# Side-chain replacements in a minibinder for glutathione S-transferase

The target is a glutathione S-transferase from Roseobacteraceae.

Target sequence: MSLHLMSHALCLYVQRVAISLAEKGVPFKRTYIDLANKPEWFLSISPLGKTPILVVGDQPIFEPVAILEYLEETQDIPLHPADPIARAQHRGWVEFSSSILNDIAKFYATREPKIFDDAISSLGQKFARIEERLGGGHYFEDDRFTMIDAAFGPIFGTSIPSTR

Starting binder: MSYEEYYKAELTKEQLEEAKQALMKEIPGLSEEQAERFVELIDKYKAKYLSERGRELGVKVNE

A model of the two together, with the target as the first chain:
């Protein structure tokens, strides 16, 4: 079944999905969407007009969490632990990473000085919590790559523009 | 600066200044102090939280 990821270069949620696919060794195609001038066909498959969208054959799936759950149910290499308590805790950290991505998005979208300061302060507090959580291994869970690593990777890789 | 160069190492003072100026150009109304706080915050945690594998995957998926 073909996988086609509707993408945007600056969408950190798209990167979370792309990293997950790469770590699972799953081939996929990419199409980059101009979010300032969205094609009509994109709007027909994206109820919120957002990326990512994963098209499976001809069936679209929207929302990053739904896409990741689909990949966990259908691809061989799991990124979540099997134990239900551990899996719930990992999902919590994935959502924690989403709150960081939202703070970064707010920082880039606003023009109000107070909102810049609030976002920077919030990010600092959240990064301090991650520092307390971080173990001594290569990944958040020792030497095992999990969905937590896929969720946090984009935060540190593309938060500052390097090209125009 | 390419994504690969950004991922490989902590930023130098020159690279931090370039990143700061780029942010101020891209985000109207952002002060130099705010840009500096943001860039230093991200740089502080970049190398701490990205594994070698996470960095490699991040580069590949952004190409």
């Amino acid at each position: 079944m073909s996988l086609h990821l509707m993408s945007h270069a600056l969408c950190l949620y798209v990167q979370r999905v792309a990293i997950s696919l790469a770590e699972k060794g799953v081939p996929f195609k990419r199409t980059y969407i101009d979010l300032a001038n969205k094609p009509e066909w994109f709007l027909s498959i994206s109820p919120l007009g957002k990326t990512p969208i994963l098209v499976v054959g001809d069936q679209p799936i929207f929302e990053p969490v739904a896409i990741l759950e689909y990949l966990e149910e259908t691809q061989d290499i799991p990124l979540h632990p099997a134990d239900p308590i551990a899996r719930a805790q990992h999902r919590g950290w994935v959502e924690f990473s989403s709150s960081i991505l939202n703070d970064i998005a707010k920082f880039y979208a606003t023009r109000e000085p107070k909102i810049f300061d609030d976002a920077i302060s919030s990010l600092g507090q959240k990064f301090a919590r991650i520092e307390e959580r971080l173990g001594g291994g290569h990944y958040f869970e020792d030497d095992r790559f999990t969905m937590i690593d896929a969720a946090f990777g984009p935060i540190f890789g593309t938060s500052i523009p390097s090209t125009r | 600066m390419s994504y690969e160069e950004y991922y490989k190492a902590e930023l130098t003072k020159e690279q931090l200044e370039e990143a700061k100026q780029a942010l101020m150009k891209e985000i109207p109304g952002l002060s130099e102090e705010q840009a500096e706080r943001f860039v230093e915050l991200i740089d502080k945690y970049k190398a701490k939280y990205l594994s070698e594998r996470g960095r490699e995957l991040g580069v590949k998926v952004n190409e």

All structures and outcomes here are computed predictions, not laboratory measurements.

## p.Phe38His

Does p.Phe38His make the binder stick better to the target? No, predicted binding is worse than for the starting sequence, which remains the working design.

Phe38, in the binder's third helix, rests against the target's Phe107, Ile120 and Leu123. Histidine keeps a ring but is smaller and more polar, probably a poor match for such greasy neighbours. The variant cannot be placed reliably on the target, so this reading rests on the original contacts.

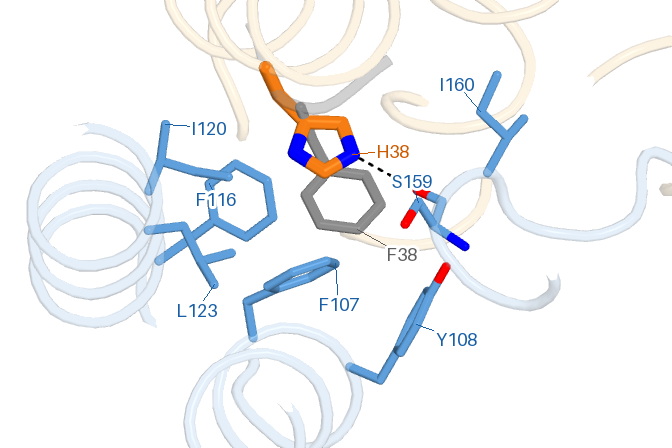
The p.Phe38His site near Phe107, Ile120 and Leu123, with the old side chain in gray, the new one in orange and target residues in blue. The close-ups each come from a single predicted structure, whose polar contacts are dashed; the description keeps to bonds found in a majority of the models.

## p.Leu30Tyr

What happens to binding with p.Leu30Tyr? It is predicted to decrease.

Leu30 lies in the loop before the binder's third helix and touches the target's Phe107 and Phe116. With tyrosine, no dependable arrangement of the complex emerges. A compact, nonpolar side chain may suit these rings better than a longer one with a polar tip.

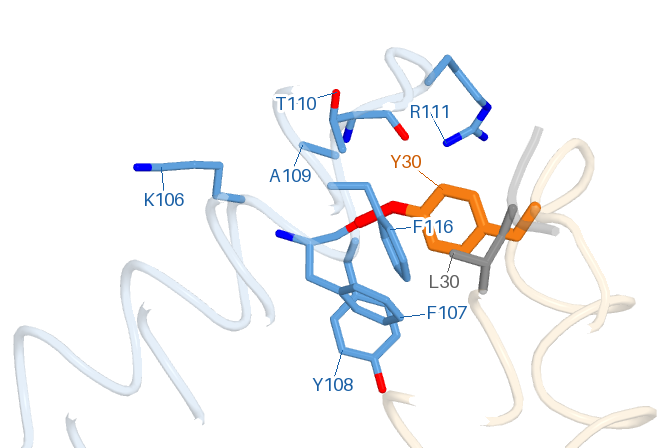
The p.Leu30Tyr replacement beside target residues including Phe107 and Phe116.

## p.Leu41Ala

Does p.Leu41Ala impair binding? Yes, the prediction is that it does.

From the binder's third helix, Leu41 covers the target's Leu123, Gly124 and Phe127. Glycine has no side chain, which leaves room for a neighbour's to settle against the target helix. Alanine is probably too short to fill that space, though the variant's position is too uncertain to confirm it.

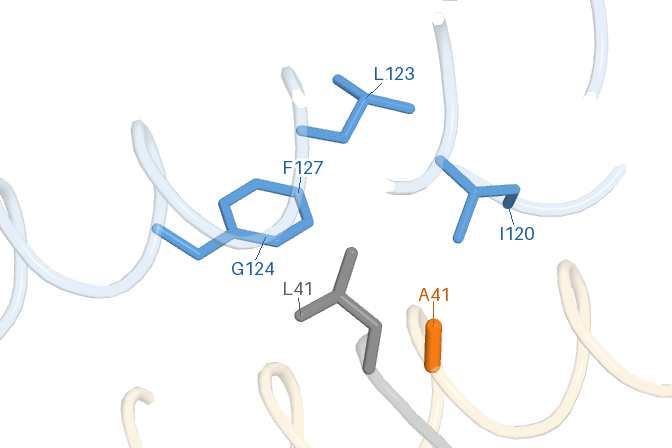
The p.Leu41Ala replacement with target Ile120, Leu123, Gly124 and Phe127.

## p.Glu26Trp

How does p.Glu26Trp look for binding? Poor, as modelled binding deteriorates.

Glu26, in the binder's second helix, leans on the target's Pro161. Tryptophan often stacks well against proline, yet this variant finds no convincing placement. Its bulk or the lost charge could be responsible, and the contacts do not say which.

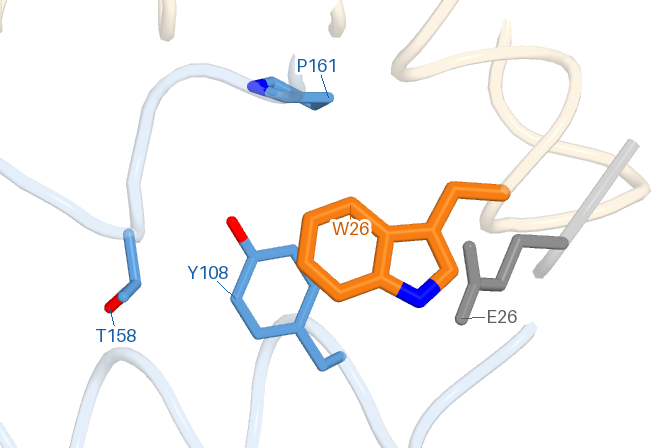
The p.Glu26Trp replacement with target Tyr108, Thr158 and Pro161.

## p.Arg53Asn

Is p.Arg53Asn likely to strengthen binding? No, it is predicted to be about neutral, and the working design stays as it is.

Arg53, in the binder's fourth helix, forms a salt bridge with the target's Glu23 and lies against Tyr139. The shorter, uncharged asparagine gives up both and touches the target's His138 instead. The binder shifts, and its Leu57 also loses touch with target Glu23. The salt bridge seems dispensable, at least when the binder can resettle.

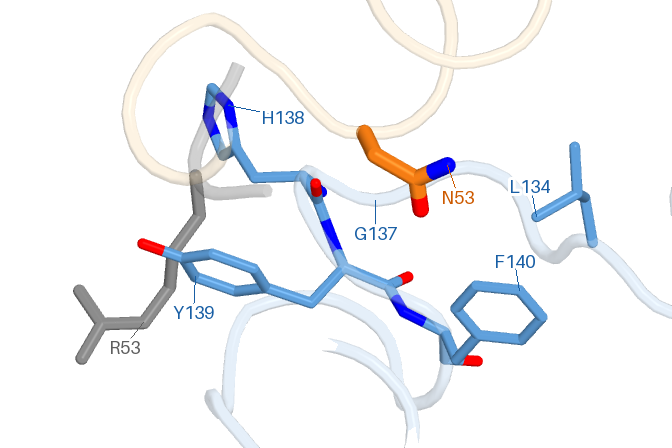
The p.Arg53Asn replacement near target His138 and Tyr139, with the old binder laid onto the new pose.

## p.Pro28Phe

Would p.Pro28Phe give the binder a better hold on the target? No, the computed hold is weaker.

Pro28 sits in the loop after the binder's second helix, against the target's Arg111. Phenylalanine could in principle pair its ring with arginine, but the predicted complex becomes unreliable. Proline restricts the backbone, so it may help shape the loop that presents the binder's Ile27 and Leu30.

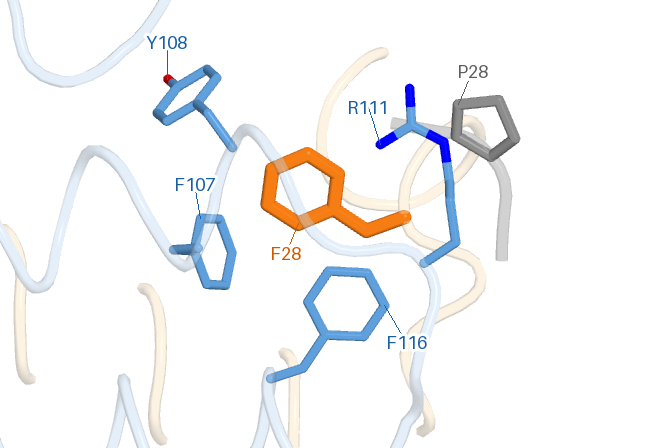
The p.Pro28Phe variant laid onto the earlier design's pose, near target Phe107, Tyr108, Arg111 and Phe116.

## p.Leu30Gln

Suppose p.Leu30Gln is introduced: what happens to binding? Predicted binding falls.

Glutamine is close to leucine in size, but it offers a polar amide to the target's Phe107 and Phe116, and the variant has no well-defined position. Taken with the tyrosine result, this suggests that the binder's loop needs a fully nonpolar side chain here.

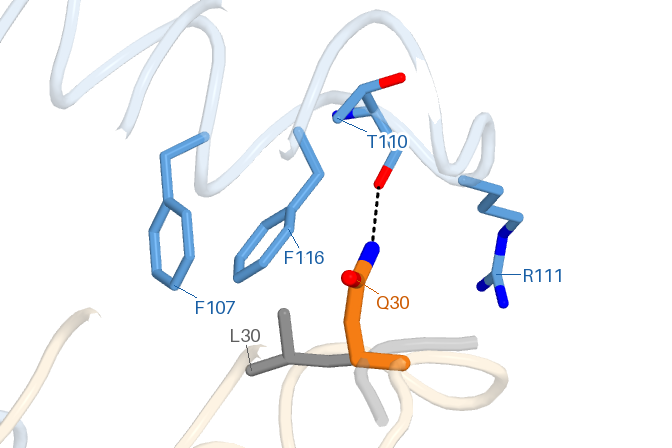
The p.Leu30Gln replacement with target Phe107, Thr110, Arg111 and Phe116.

## p.Tyr45Trp

Does p.Tyr45Trp weaken binding? No, predicted binding is left intact, and the working design keeps its tyrosine.

Tyr45, in the binder's third helix, lies against the target's Phe127 and Glu131 and hydrogen-bonds to the latter. Tryptophan loses that bond, keeps both neighbours and also reaches the target's Phe156. The broader ring may make up for the missing bond, or the bond may contribute little.

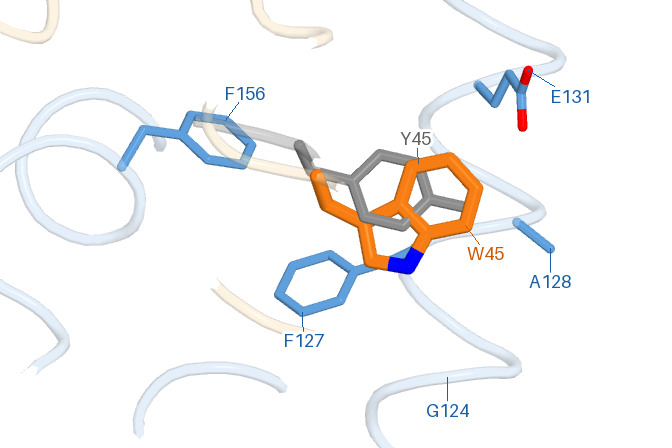
The p.Tyr45Trp replacement near target Phe127, Glu131 and Phe156.

## p.Tyr49Ile

What is the outlook for p.Tyr49Ile? Very promising: predicted binding improves greatly, and this variant becomes the working design.

Tyr49, at the end of the binder's third helix, touches the target's Ile130, Leu134 and Phe156 and hydrogen-bonds to the backbone of Phe127. Isoleucine cannot make that bond, but it keeps those nonpolar contacts and nestles against Phe127 and Phe152 as well. The binder's Tyr45 also gains contact with target Ala128.

A compact, branched hydrocarbon probably fits this oily hollow better than a long ring with a hydroxyl. A hydrogen bond can be worth giving up for a closer fit.

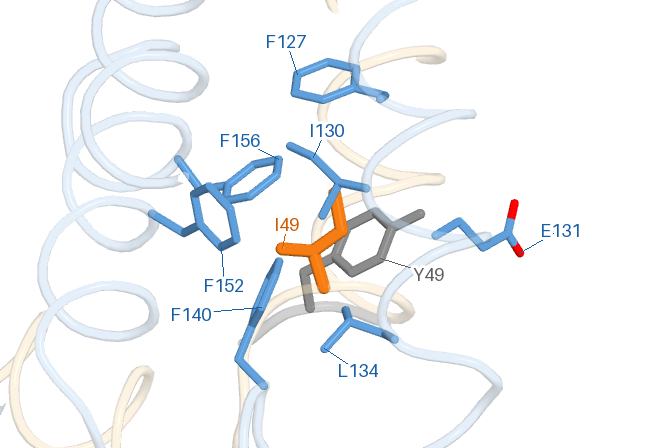
The p.Tyr49Ile replacement among target Phe127, Ile130, Leu134, Phe152 and Phe156.

## p.Ile42Tyr

Should we expect p.Ile42Tyr to strengthen binding? No, it is predicted to weaken it relative to the working design with Ile49.

Ile42, midway along the binder's third helix, meets the target's Phe127, Phe156, Ser159 and Ile160. Tyrosine keeps all but Phe127. Elsewhere, binder Tyr6 loses its contact and backbone hydrogen bond with target Phe156, and binder Leu57 leaves target Ala22, although binder Leu50 gains target Gly153. These scattered changes suggest that the larger ring disturbs how the helices sit.

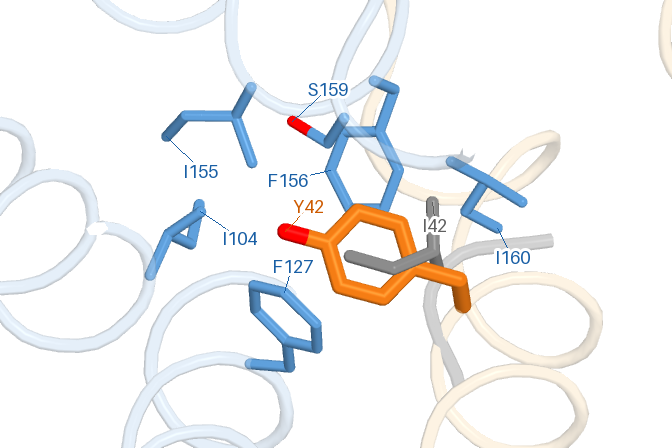
The p.Ile42Tyr replacement near target Phe127, Phe156, Ser159 and Ile160.

## p.Tyr6Phe

Does p.Tyr6Phe help the binder stick? No, modelled binding stays roughly where it was, so the replacement is not kept.

In the working design, Tyr6 of the first helix touches the target's Phe156 and Ile160 and hydrogen-bonds to the Phe156 backbone. Removing the hydroxyl removes that bond, but the ring keeps both neighbours and adds the target's Gly157 and Thr163. Ring contact appears to be enough here.

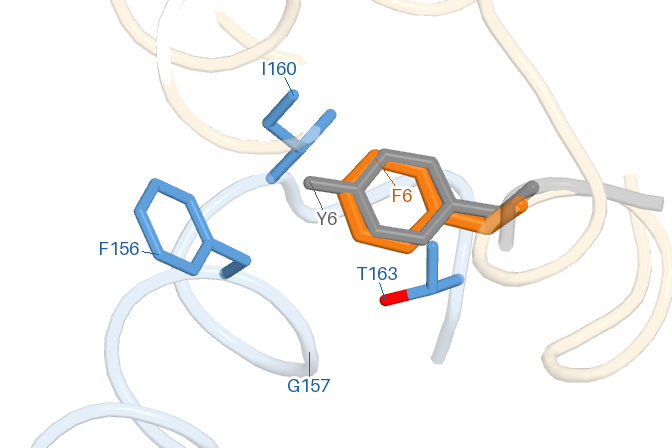
The p.Tyr6Phe replacement with target Phe156, Gly157, Ile160 and Thr163.

## p.Ile27Trp

What does p.Ile27Trp do to binding? Predicted binding drops sharply.

Ile27, in the loop after the binder's second helix, tucks among the target's Phe107, Tyr108 and Phe116. With tryptophan, the binder can no longer be positioned with any certainty. Aromatic surroundings might seem to invite another ring, but this one is probably too large for the space.

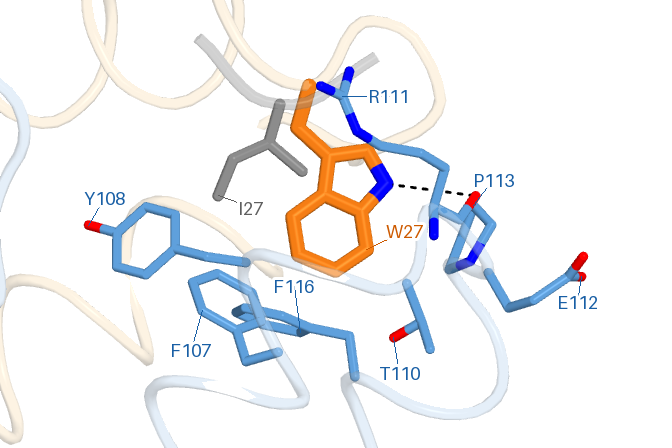
The p.Ile27Trp replacement near target Phe107, Tyr108 and Phe116.

## p.Gly58Leu

Is binding impaired by p.Gly58Leu? No, it is predicted to improve, and Leu58 joins Ile49 in the working design.

Gly58, in the binder's fourth helix, has no consistent contact with the target. Leucine reaches the target's Ile19, Gly153 and Gly157, a patch where the glycines leave room for a side chain. The binder's Ile49 adjusts, trading target Phe127 and Leu134 for Phe140. The gain probably comes from covering unused surface, and leucine also favors a helix more than glycine does.

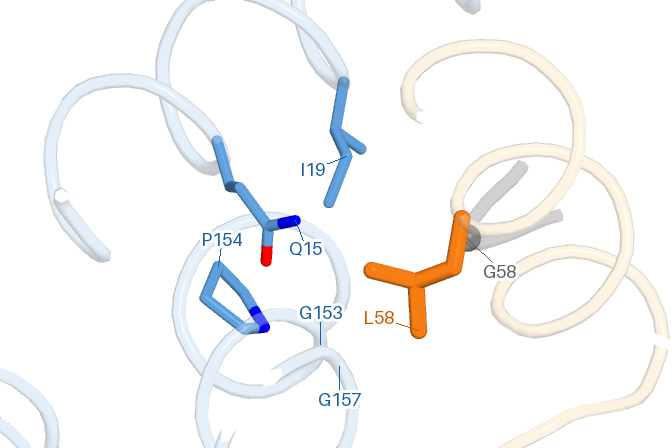
The p.Gly58Leu replacement near target Ile19, Gly153 and Gly157.

## p.Glu63Gln

How does binding fare with p.Glu63Gln? The prediction is unremarkable, with essentially no change, and the working design stands.

Glu63 is the binder's last residue, and neither it nor glutamine makes lasting contact with the target. Removing a charge from this loose end seems to matter little.

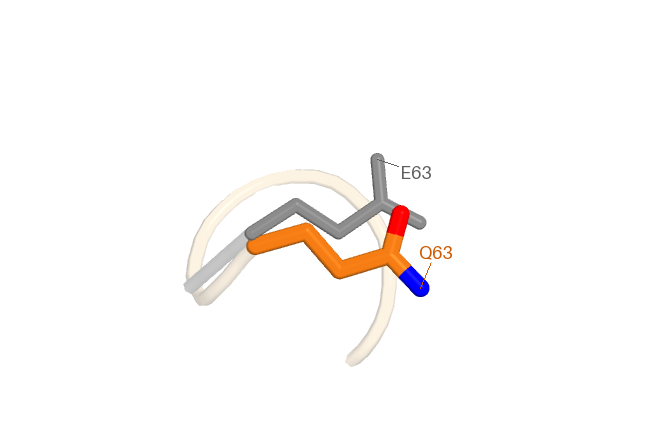
The p.Glu63Gln replacement, with no target residue close enough to be drawn.

## p.Ile27Arg

Is p.Ile27Arg likely to tighten binding? No, the prediction points to weaker binding.

Arginine in this binder loop stays against the target's Tyr108 and adds a hydrogen bond to its backbone, but it loses isoleucine's contacts with Phe107 and Phe116. Binder Glu26 also parts from target Tyr108, and binder Phe38 from target Ser159. The new bond apparently cannot repay the loss of a snug nonpolar fit.

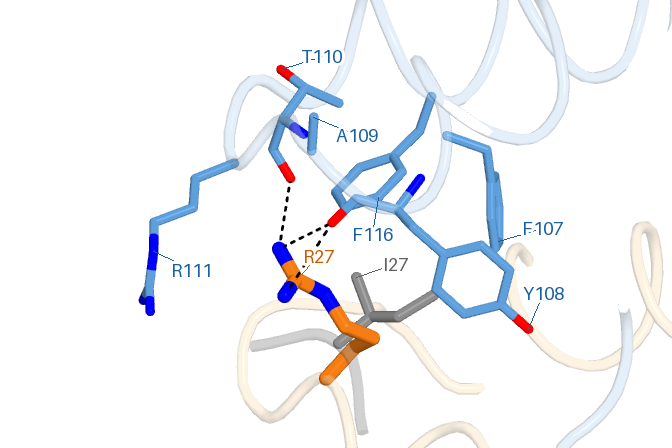
The p.Ile27Arg replacement near target Phe107, Tyr108 and Phe116.

## p.Gly54Leu

Does p.Gly54Leu make the binder cling more tightly? No, computed binding is about the same, and the replacement is not carried forward.

Gly54, in the binder's fourth helix, only grazes the target's Phe145. Leucine rests against Ile19, Phe145 and Gly153, while binder Tyr3 gains target Thr158 and binder Ile42 gains target Phe156. However, binder Tyr6 loses its hydrogen bond to the Phe156 backbone, and binder Phe38 leaves target Ser159. Gains and losses may cancel, and the binder's Leu58 already covers part of this patch.

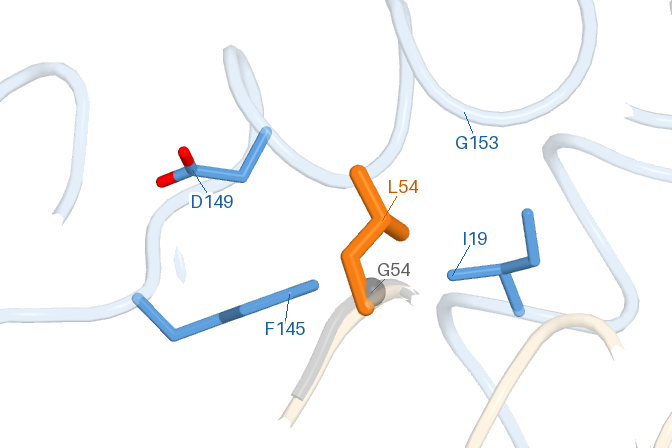
The p.Gly54Leu replacement with target Ile19, Phe145, Asp149 and Gly153.

## p.Ile27Leu

If p.Ile27Leu goes in, what happens to binding? It is predicted to stay put, and the working design retains isoleucine.

Leucine meets the same target residues, Phe107, Tyr108 and Phe116, although binder Phe38 loses contact with target Ser159. Set beside tryptophan and arginine, this suggests that size and nonpolar character matter more in this loop position than where the side chain branches.

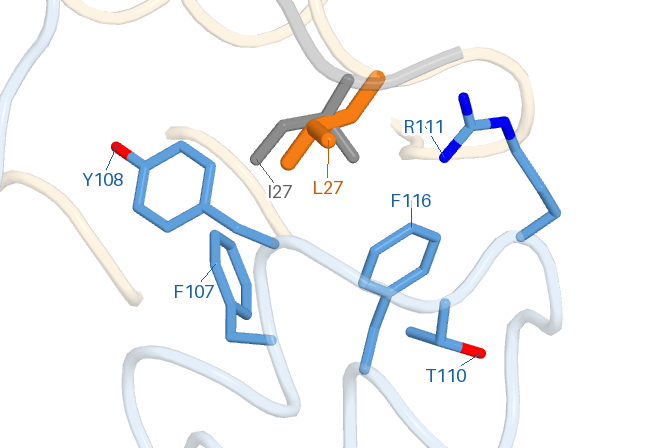
The p.Ile27Leu replacement near target Phe107, Tyr108 and Phe116.

## p.Ala47Asn

Does p.Ala47Asn harm binding? No, modelled binding is about unchanged, and the replacement is not adopted.

Ala47 belongs to the binder's third helix but does not consistently touch the target, and neither does asparagine. A small polar side chain seems to be tolerated here without adding anything.

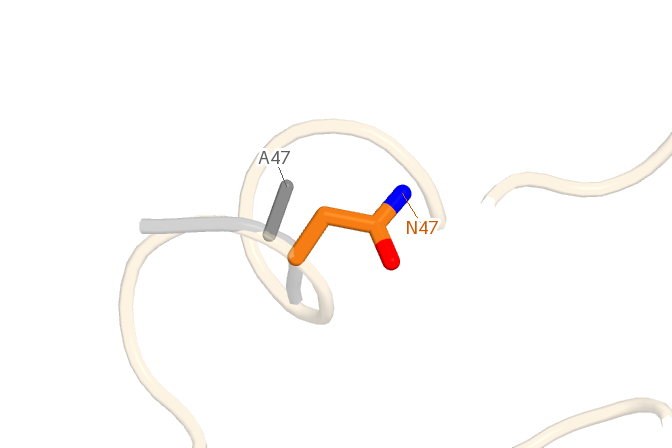
The p.Ala47Asn replacement, with no target residue near enough to be shown.

## The final design

The best design overall is p.Tyr49Ile/p.Gly58Leu. Its predicted binding is far better than that of the starting binder, and its interface is modelled with confidence.

Final binder: MSYEEYYKAELTKEQLEEAKQALMKEIPGLSEEQAERFVELIDKYKAKILSERGRELLVKVNE

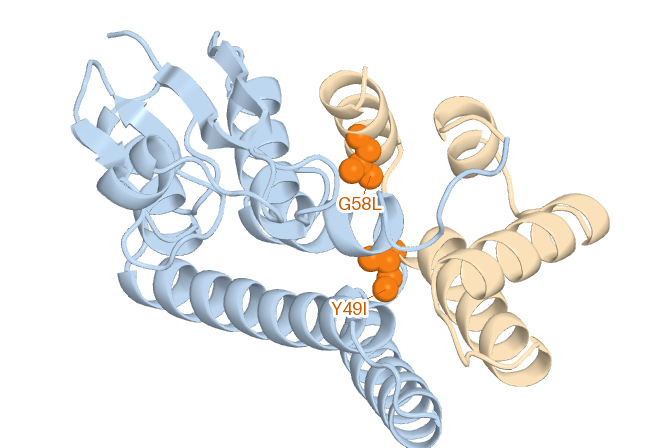
The whole final complex, with the target in pale blue, the binder in pale orange and the side chains that differ from the start as orange spheres.

## What this target wants from a binder

The predictions favor well-fitted nonpolar side chains along a broad surface. At one end, the target's Phe107, Tyr108 and Phe116 receive the binder's loop, which does best with isoleucine or leucine at 27, proline at 28 and leucine at 30.

The binder's third helix carries the middle of the interface. Phe38, Leu41 and Ile42 cover the surface around the target's Ile120, Leu123, Phe127 and Ile160. Position 45 accepts tyrosine or tryptophan, while position 49 strongly prefers isoleucine to tyrosine beside the target's Ile130 and Phe156. From the fourth helix, leucine at 58 fills the space by the target's Ile19, Gly153 and Gly157, whereas a further leucine at 54 brings no predicted benefit.

The hydrogen bonds from binder positions 6, 45 and 49 and the salt bridge from 53 can each be lost without a predicted penalty in the variants tried. The predictions argue against larger rings at binder positions 26, 27, 28, 30 and 42, polar or charged side chains at 27, 30 and 38, and shrinking Leu41 to alanine.